# Minibinder design against a bacterial DUF4325 domain-containing protein

The target is a bacterial DUF4325 domain-containing protein.

Target sequence: MRLNSMTVKISIASDFSRHPAGRVIADGPFSGESFRKKFLEPPIKNDKHITIDLDGTRGYGSSFLEEAFGGLIREGFLPERVKELITFKASDQSLIQEILEYIDDAGK

Starting binder sequence: MLSERAREALLRILEEKGFGDDLDAVAYYVERYLRPPRRRERVAYDLYVILMWRAREKGLDISEEEIEELVGELIRRAEEIEGR

This is the structural model for those sequences.
């Protein structure tokens, strides 16, 4: 077995949904809660670095973004640690800034 | 929070289109649109996708264009009531 995956790579569009939207699982299968629980919490609990590619979706719901990323803080992860472990890739830098603001706002 | 009057108006629209049991979810996203966190277009996108998914789950014969029109109608009606 090779120890070659200290970084988990995730494409939201390819690995999760081209239509990430909604806050909770009751809103639908591609909600922020669903993404957080399936793709973010497991690697973060194991101190793995994550690279998230945000390109390729048809859009993002604001509640999706806030629950997926701000929800990590509510689950008990520290904002500074989350920002250390997650690297975002996007053609739209304002989207990255918006996500970082949700993380910071949830810590207040 | 949306007023009782606004919630009643949204319910009438929703019942007419087959979404009568979705009022609580719809009202949440409509209120967020009226007081948006960052970009109201992202809130409208949440609502659009949720209604598309609920329509498919219910087996409703409603097009994406009709869902877009419904989202607009819900928001417009709530703005009229809450905006005075």
């Amino acid at each position: 077995m090779r120890l070659n995956s200290m970084t988990v790579k995730i494409s939201i569009a390819s690995d999760f949904s081209r239509h990430p939207a909604g806050r909770v699982i009751a809103d639908g299968p591609f909600s922020g809660e669903s993404f957080r629980k399936k793709f973010l919490e497991p690697p973060i609990k194991n101190d793995k670095h994550i690279t998230i590619d945000l390109d390729g979706t048809r859009g993002y719901g604001s509640s999706f973004l806030e629950e997926a990323f701000g929800g990590l803080i509510r689950e008990g992860f520290l904002p500074e640690r989350v920002k250390e472990l997650i690297t975002f890739k996007a053609s739209d830098q304002s989207l990255i800034q918006e996500i970082l603001e949700y993380i910071d706002d949830a810590g207040k | 929070m949306l007023s009782e009057r606004a919630r009643e108006a949204l319910l009438r629209i929703l019942e007419e289109k087959g979404f009568g049991d979705d009022l609580d979810a719809v009202a949440y996203y409509v209120e967020r649109y009226l007081r948006p966190p960052r970009r109201r277009e992202r809130v409208a996108y949440d609502l659009y996708v949720i209604l598309m998914w609920r329509a498919r789950e219910k087996g409703l014969d409603i097009s994406e264009e009709e869902i877009e029109e419904l989202v607009g109608e819900l928001i417009r009606r709530a703005e009229e009531i809450e905006g005075r």

All structures and binding outcomes here are computational predictions, and none has been measured.

## Binder helix 3 and the preceding loop

The Y45V mutant is a far poorer predicted binder than the starting design. Binder Y45 hydrogen-bonds to target H19 and lies against H19, A21, G59 and Y60, whereas valine reaches only Y60 and G61. A short side chain probably cannot span these target loops.

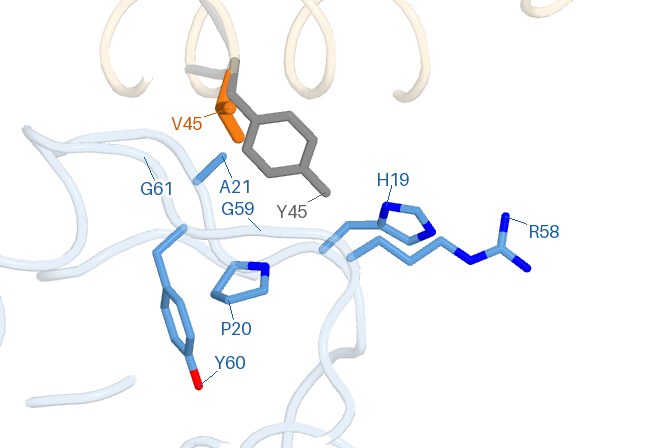
Y45V near target H19, A21, G59 and Y60, with the old side chain gray, the new one orange and target residues blue. These views use one predicted model apiece and draw its polar contacts as dashes; the text counts only contacts that most of the models share.

Together, R38Y and V43M are disfavored by the calculation. In the binder loop, R38 forms salt bridges with target E101 and D105 and rests against E98 and Y102; tyrosine makes no lasting contact. M43 meets target S62 more fully than valine does. Losing a positive charge beside acidic residues may be the cost, but the edits are not separated.

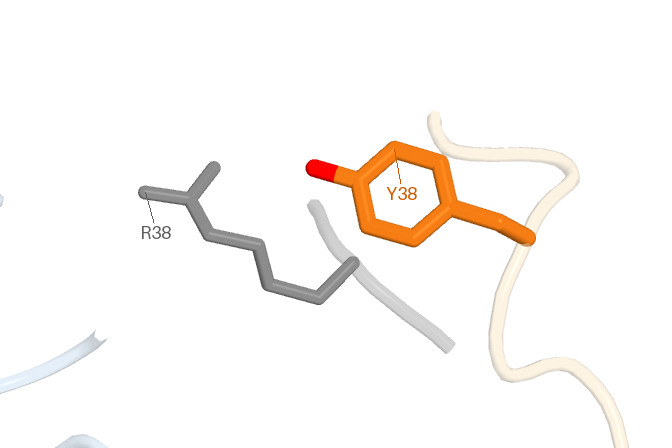
R38Y, with the old binder laid onto the new pose and no target residue close enough to draw.

W53L is predicted to destabilize the complex greatly. The tryptophan on helix 3 covers target D27, G28 and P29, while leucine touches F30 instead. A broad ring seems better suited to the flat surface that glycine and proline offer.

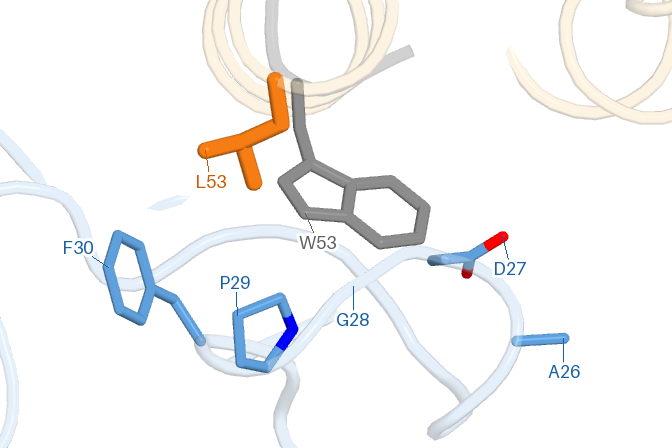
W53L beside target D27, G28, P29 and F30.

The double mutant Y45W with D46Y is strongly disfavored by the calculation. Binder D46 normally hydrogen-bonds to the backbone of target G22, S62 and S63. Tyrosine removes that carboxylate while the neighboring ring also grows, so lost bonds and crowding are both plausible. The mutant has no reliable placement on the target.

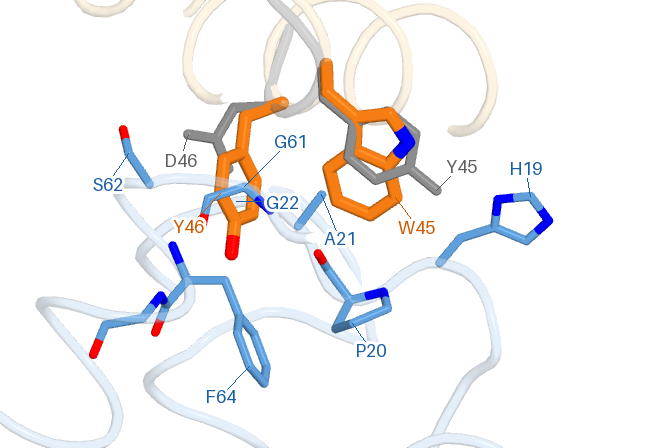
Y45W and D46Y laid onto the earlier design's pose, near target H19, A21, G22 and S62.

V43I is predicted to be very damaging. Both side chains only graze target S62. Binder R38 leaves target E98 and Y102 as R39 takes up E98, but these shifts do not clearly explain so large a loss.

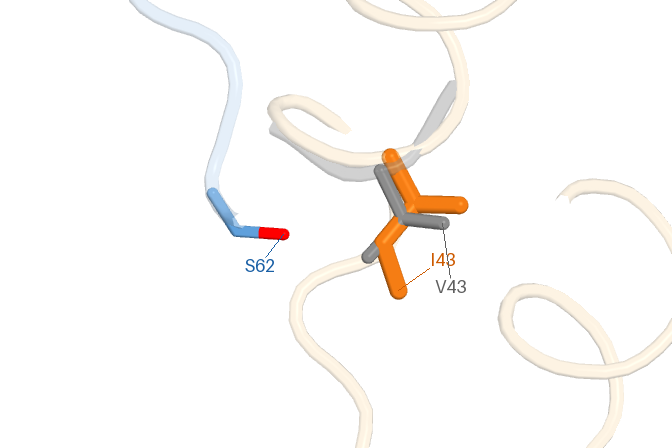
V43I next to target S62.

## The binder face toward target D27 and S62

Combining A25H with W53R gives a much poorer predicted binder. A25, on helix 2, only brushes target D27, and W53 supplies the ring over D27 to P29. The new binding mode is uncertain. Loss of the ring would fit the W53L result, though histidine may contribute.

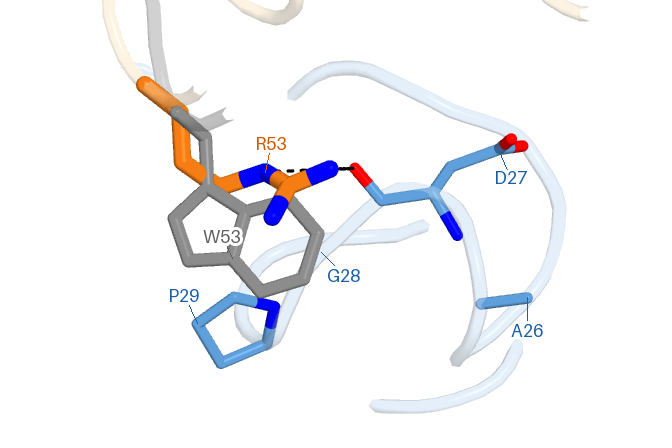
W53R near target A26, D27, G28 and P29.

The calculation heavily disfavors R42I. This helix 3 arginine lies along target G61, S62 and L65, forms a salt bridge with E98, and shares a backbone hydrogen bond with S62. Isoleucine lacks both its reach and its charge, which may be why no dependable docking emerges.

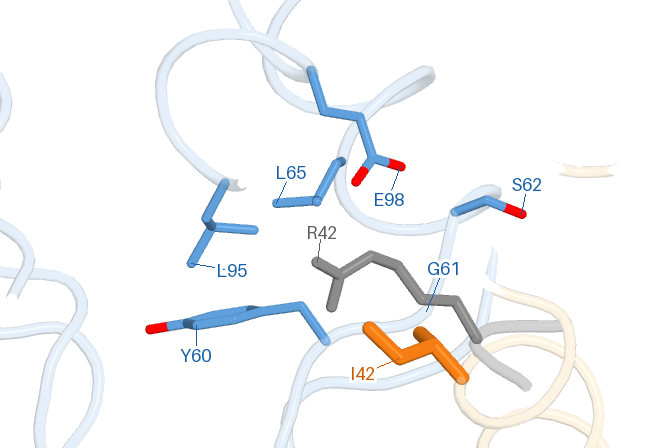
R42I among target G61, S62, L65 and E98.

R32K paired with D46H is predicted to destabilize the complex severely. Binder R32, on helix 2, hydrogen-bonds to target S62 and S63, as does D46. Lysine has fewer donor groups than arginine, and histidine lacks aspartate's negative charge. Either could matter, and the mutant's position is too uncertain to read its contacts.

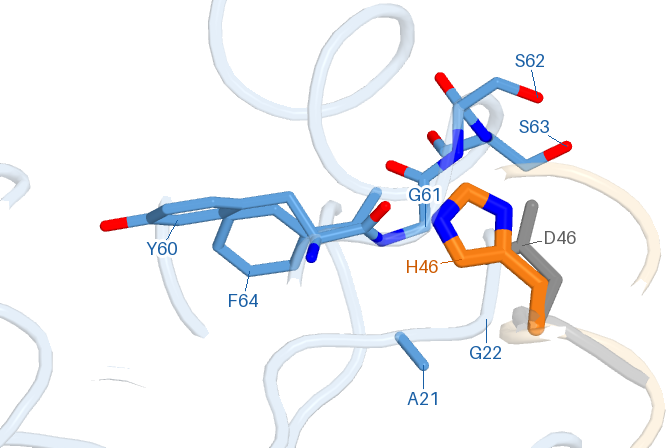
D46H laid onto the earlier design's pose, near target G22, S62 and S63.

Y29E with D46T is also predicted to be highly damaging. Binder Y29 hydrogen-bonds to target D27 and the R23 backbone. Glutamate would bring a like charge toward D27, while threonine cannot reproduce the D46 carboxylate. These remain inferences, since the complex is not modelled with confidence.

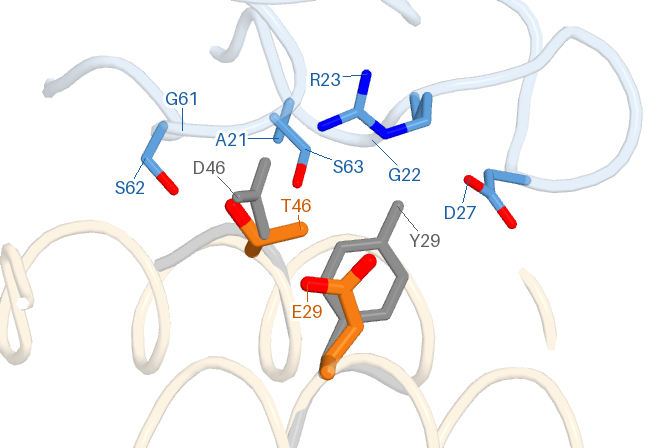
D46T and Y29E laid onto the earlier design's pose, near target R23, D27, S62 and S63.

The mutant carrying P37M and R54V is a far poorer predicted binder. Loop residue P37 only skims target S62 and Y102, and M37, R54 and V54 all lack persistent target contacts. Removing proline might loosen the binder loop, but direct contacts do not account for the result.

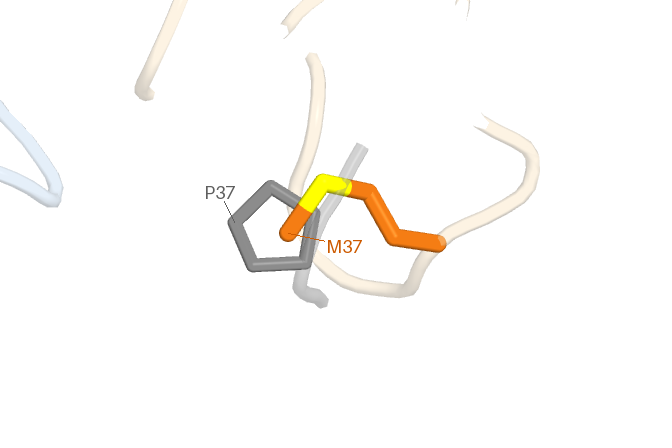
P37M, with the old binder laid onto the new pose and no target residue close enough to draw.

A25S is predicted to stabilize the complex, and this mutant replaces the starting design as the running best. Where alanine scarcely reaches target D27, serine hydrogen-bonds to it. A small hydroxyl appears to suit this spot, giving the carboxylate a partner with little added bulk.

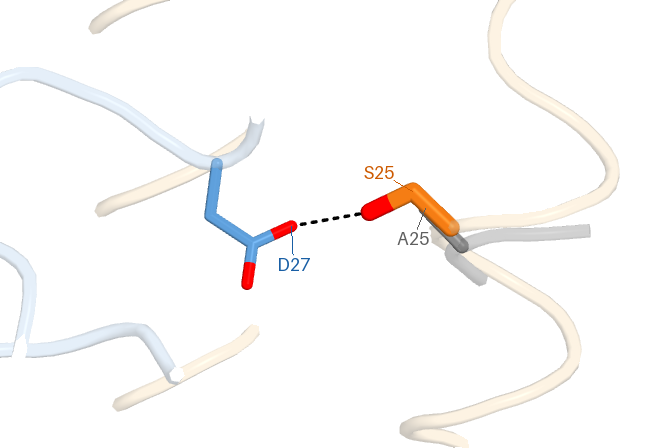
A25S beside target D27.

Y45F together with I50V is favored by the calculation, and both edits join A25S in the running best. F45 gives up the hydrogen bond to target H19 but still lies against H19, A21, G59 and Y60, and adds R58. V50 keeps target D27 while releasing G22. Neither edit can take the credit alone, but the ring at 45 appears to matter more than its hydroxyl.

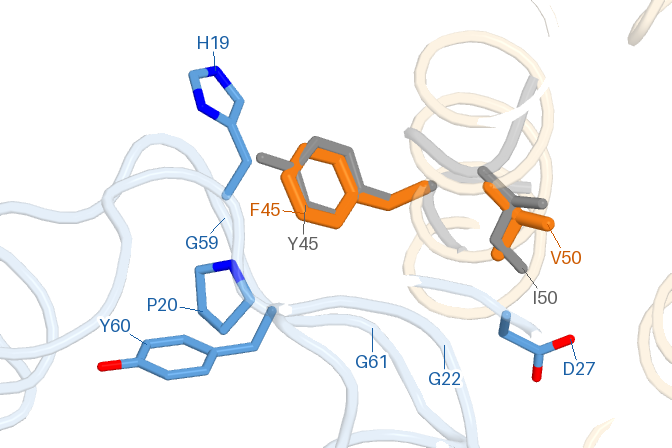
Y45F and I50V near target H19, G22, D27, G59 and Y60.

## Binder helix 2 and the adjoining loop

R32W makes a poorer predicted binder than the running best. Arginine's hydrogen bonds to target S62 and S63 give way to glancing contacts with those serines, R23 and Y102. The rigid ring is probably less able to reach these polar partners.

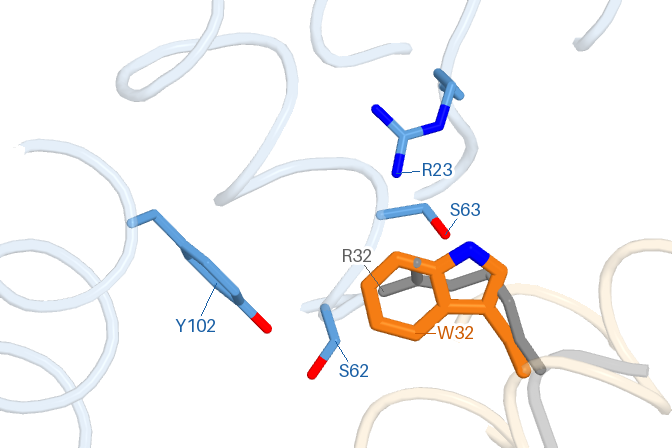
R32W near target R23, S62, S63 and Y102.

R39I is predicted to destabilize the complex substantially. In the running best, this loop arginine forms a salt bridge with target D92; isoleucine lies against S62 instead. The added contact apparently cannot replace a positive charge near this acidic stretch of the target.

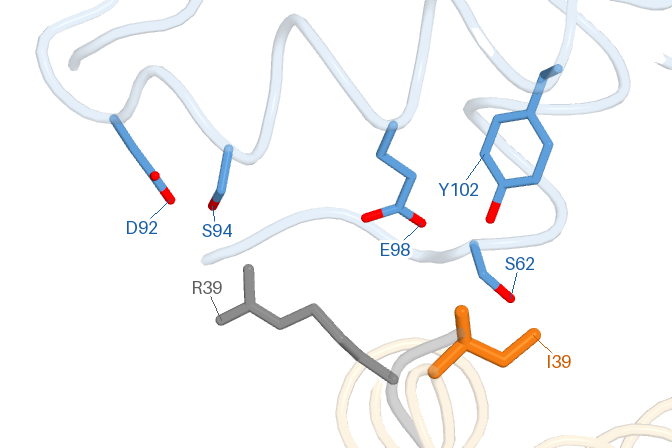
R39I with target S62, D92 and E98.

The calculation disfavors R32W combined with Y33A. W32 again makes only light contact and loses the hydrogen bonds to the target serines. Neither tyrosine nor alanine at binder position 33 engages the target consistently, and removing that neighboring ring does not rescue the tryptophan.

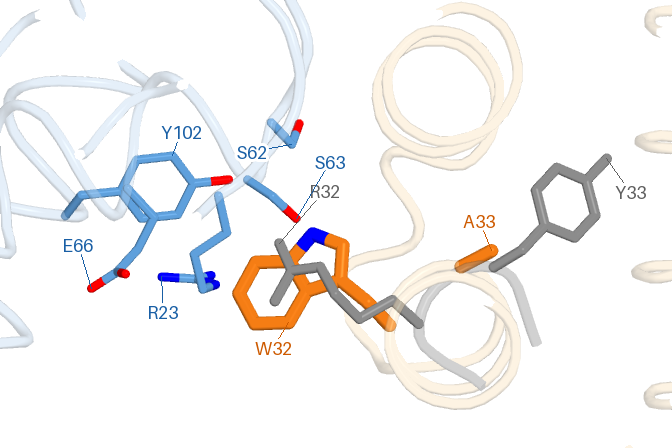
R32W and Y33A near target R23, S62, S63 and Y102.

## The loop edge and the surroundings of target D27

V50Y is predicted to be severely damaging. Binder V50 sits against target D27, and with tyrosine there the binder finds no trustworthy orientation. Since isoleucine and valine both fit, the likely problem is too little room for a ring.

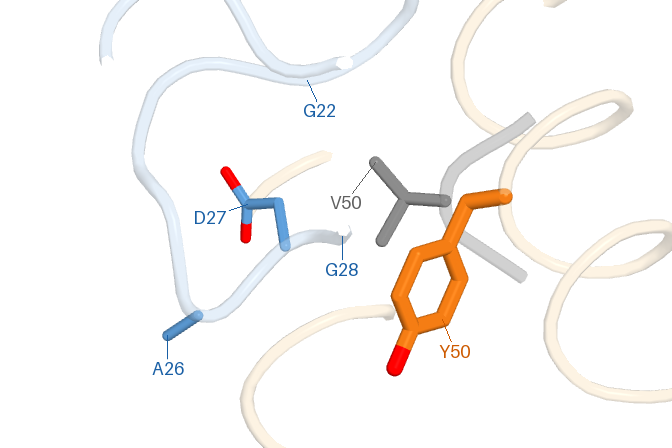
V50Y near target G22, A26, D27 and G28.

P36R is predicted to be tolerated, with essentially no change, and the running best stays as it is. Neither side chain at this loop position holds a contact with the target, which fits the neutral result.

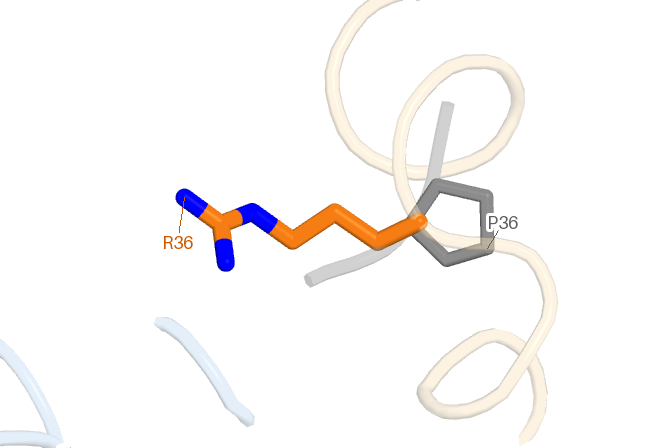
P36R, with no target residue close enough to draw.

P36R with R54K is predicted to be advantageous, and both edits enter the running best. R36 still makes no lasting contact, but K54 on helix 3 forms a salt bridge with target D27 that R54 does not. Because P36R alone is neutral, lysine is the likely source of the gain, perhaps because its amine sits more readily beside the carboxylate.

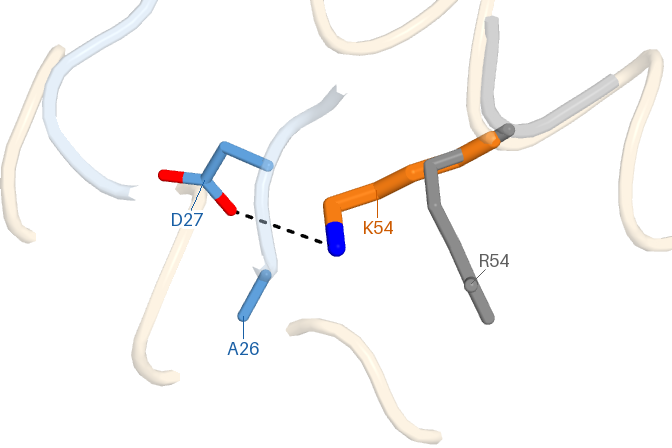
R54K beside target A26 and D27.

Y29Q with D46S yields a much poorer predicted binder. In the running best, Y29 lies against target G22, D27 and S63 and bonds to D27 and the R23 backbone, while D46 bonds to the backbone of G22, S62, S63 and F64. The replacements stay polar but lack the ring and the charge. No reliable complex emerges, and the edits' shares cannot be separated.

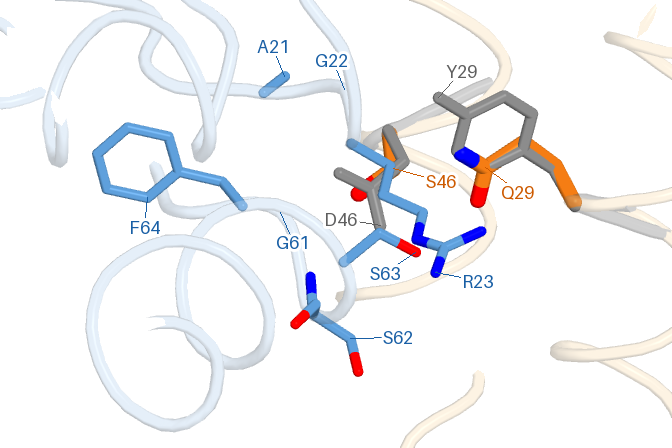
D46S and Y29Q laid onto the earlier design's pose, near target G22, R23, S62 and S63.

## The overall best and what the target wants

The overall best carries A25S, P36R, Y45F, I50V and R54K. It is a far better predicted binder than the starting design, and its interface is modelled with confidence.

Final binder sequence: MLSERAREALLRILEEKGFGDDLDSVAYYVERYLRRPRRRERVAFDLYVVLMWKAREKGLDISEEEIEELVGELIRRAEEIEGR

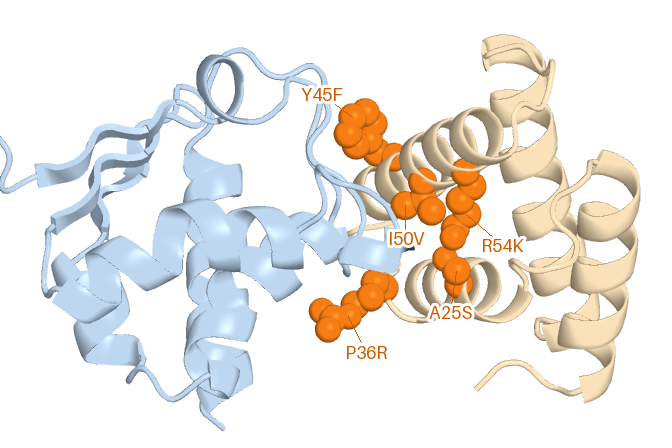
The whole final complex, with the target pale blue, the binder pale orange and side chains that differ from the start as orange spheres.

The predictions favor aromatic rings at two positions on binder helix 3: phenylalanine or tyrosine at 45, across target H19, A21, G59 and Y60, and tryptophan at 53, over D27 to P29. Between them, V49 rests on target H19 and A21, and position 50 suits a compact aliphatic side chain.

At the center, they favor keeping binder D46, whose carboxylate meets the target backbone at G22 and S62 to F64. Every mutant replacing it is strongly disfavored, although each carries a second edit, and the same caveat applies to Y29. Target D27 is best served by hydrogen bonds from binder S25 and Y29 and a salt bridge from K54.

Arginine is favored at binder position 32, for the target serines, and at 39 and 42, which pair with target E98 in the final complex; R39 also reaches E101. Position 36 accepts either proline or arginine.

The predictions argue against small aliphatic side chains at 45 or 53, a ring at 50, and hydrophobic replacements for the interface arginines. They also counsel leaving V43 alone, since even isoleucine there is predicted to be very damaging despite its marginal contact with the target.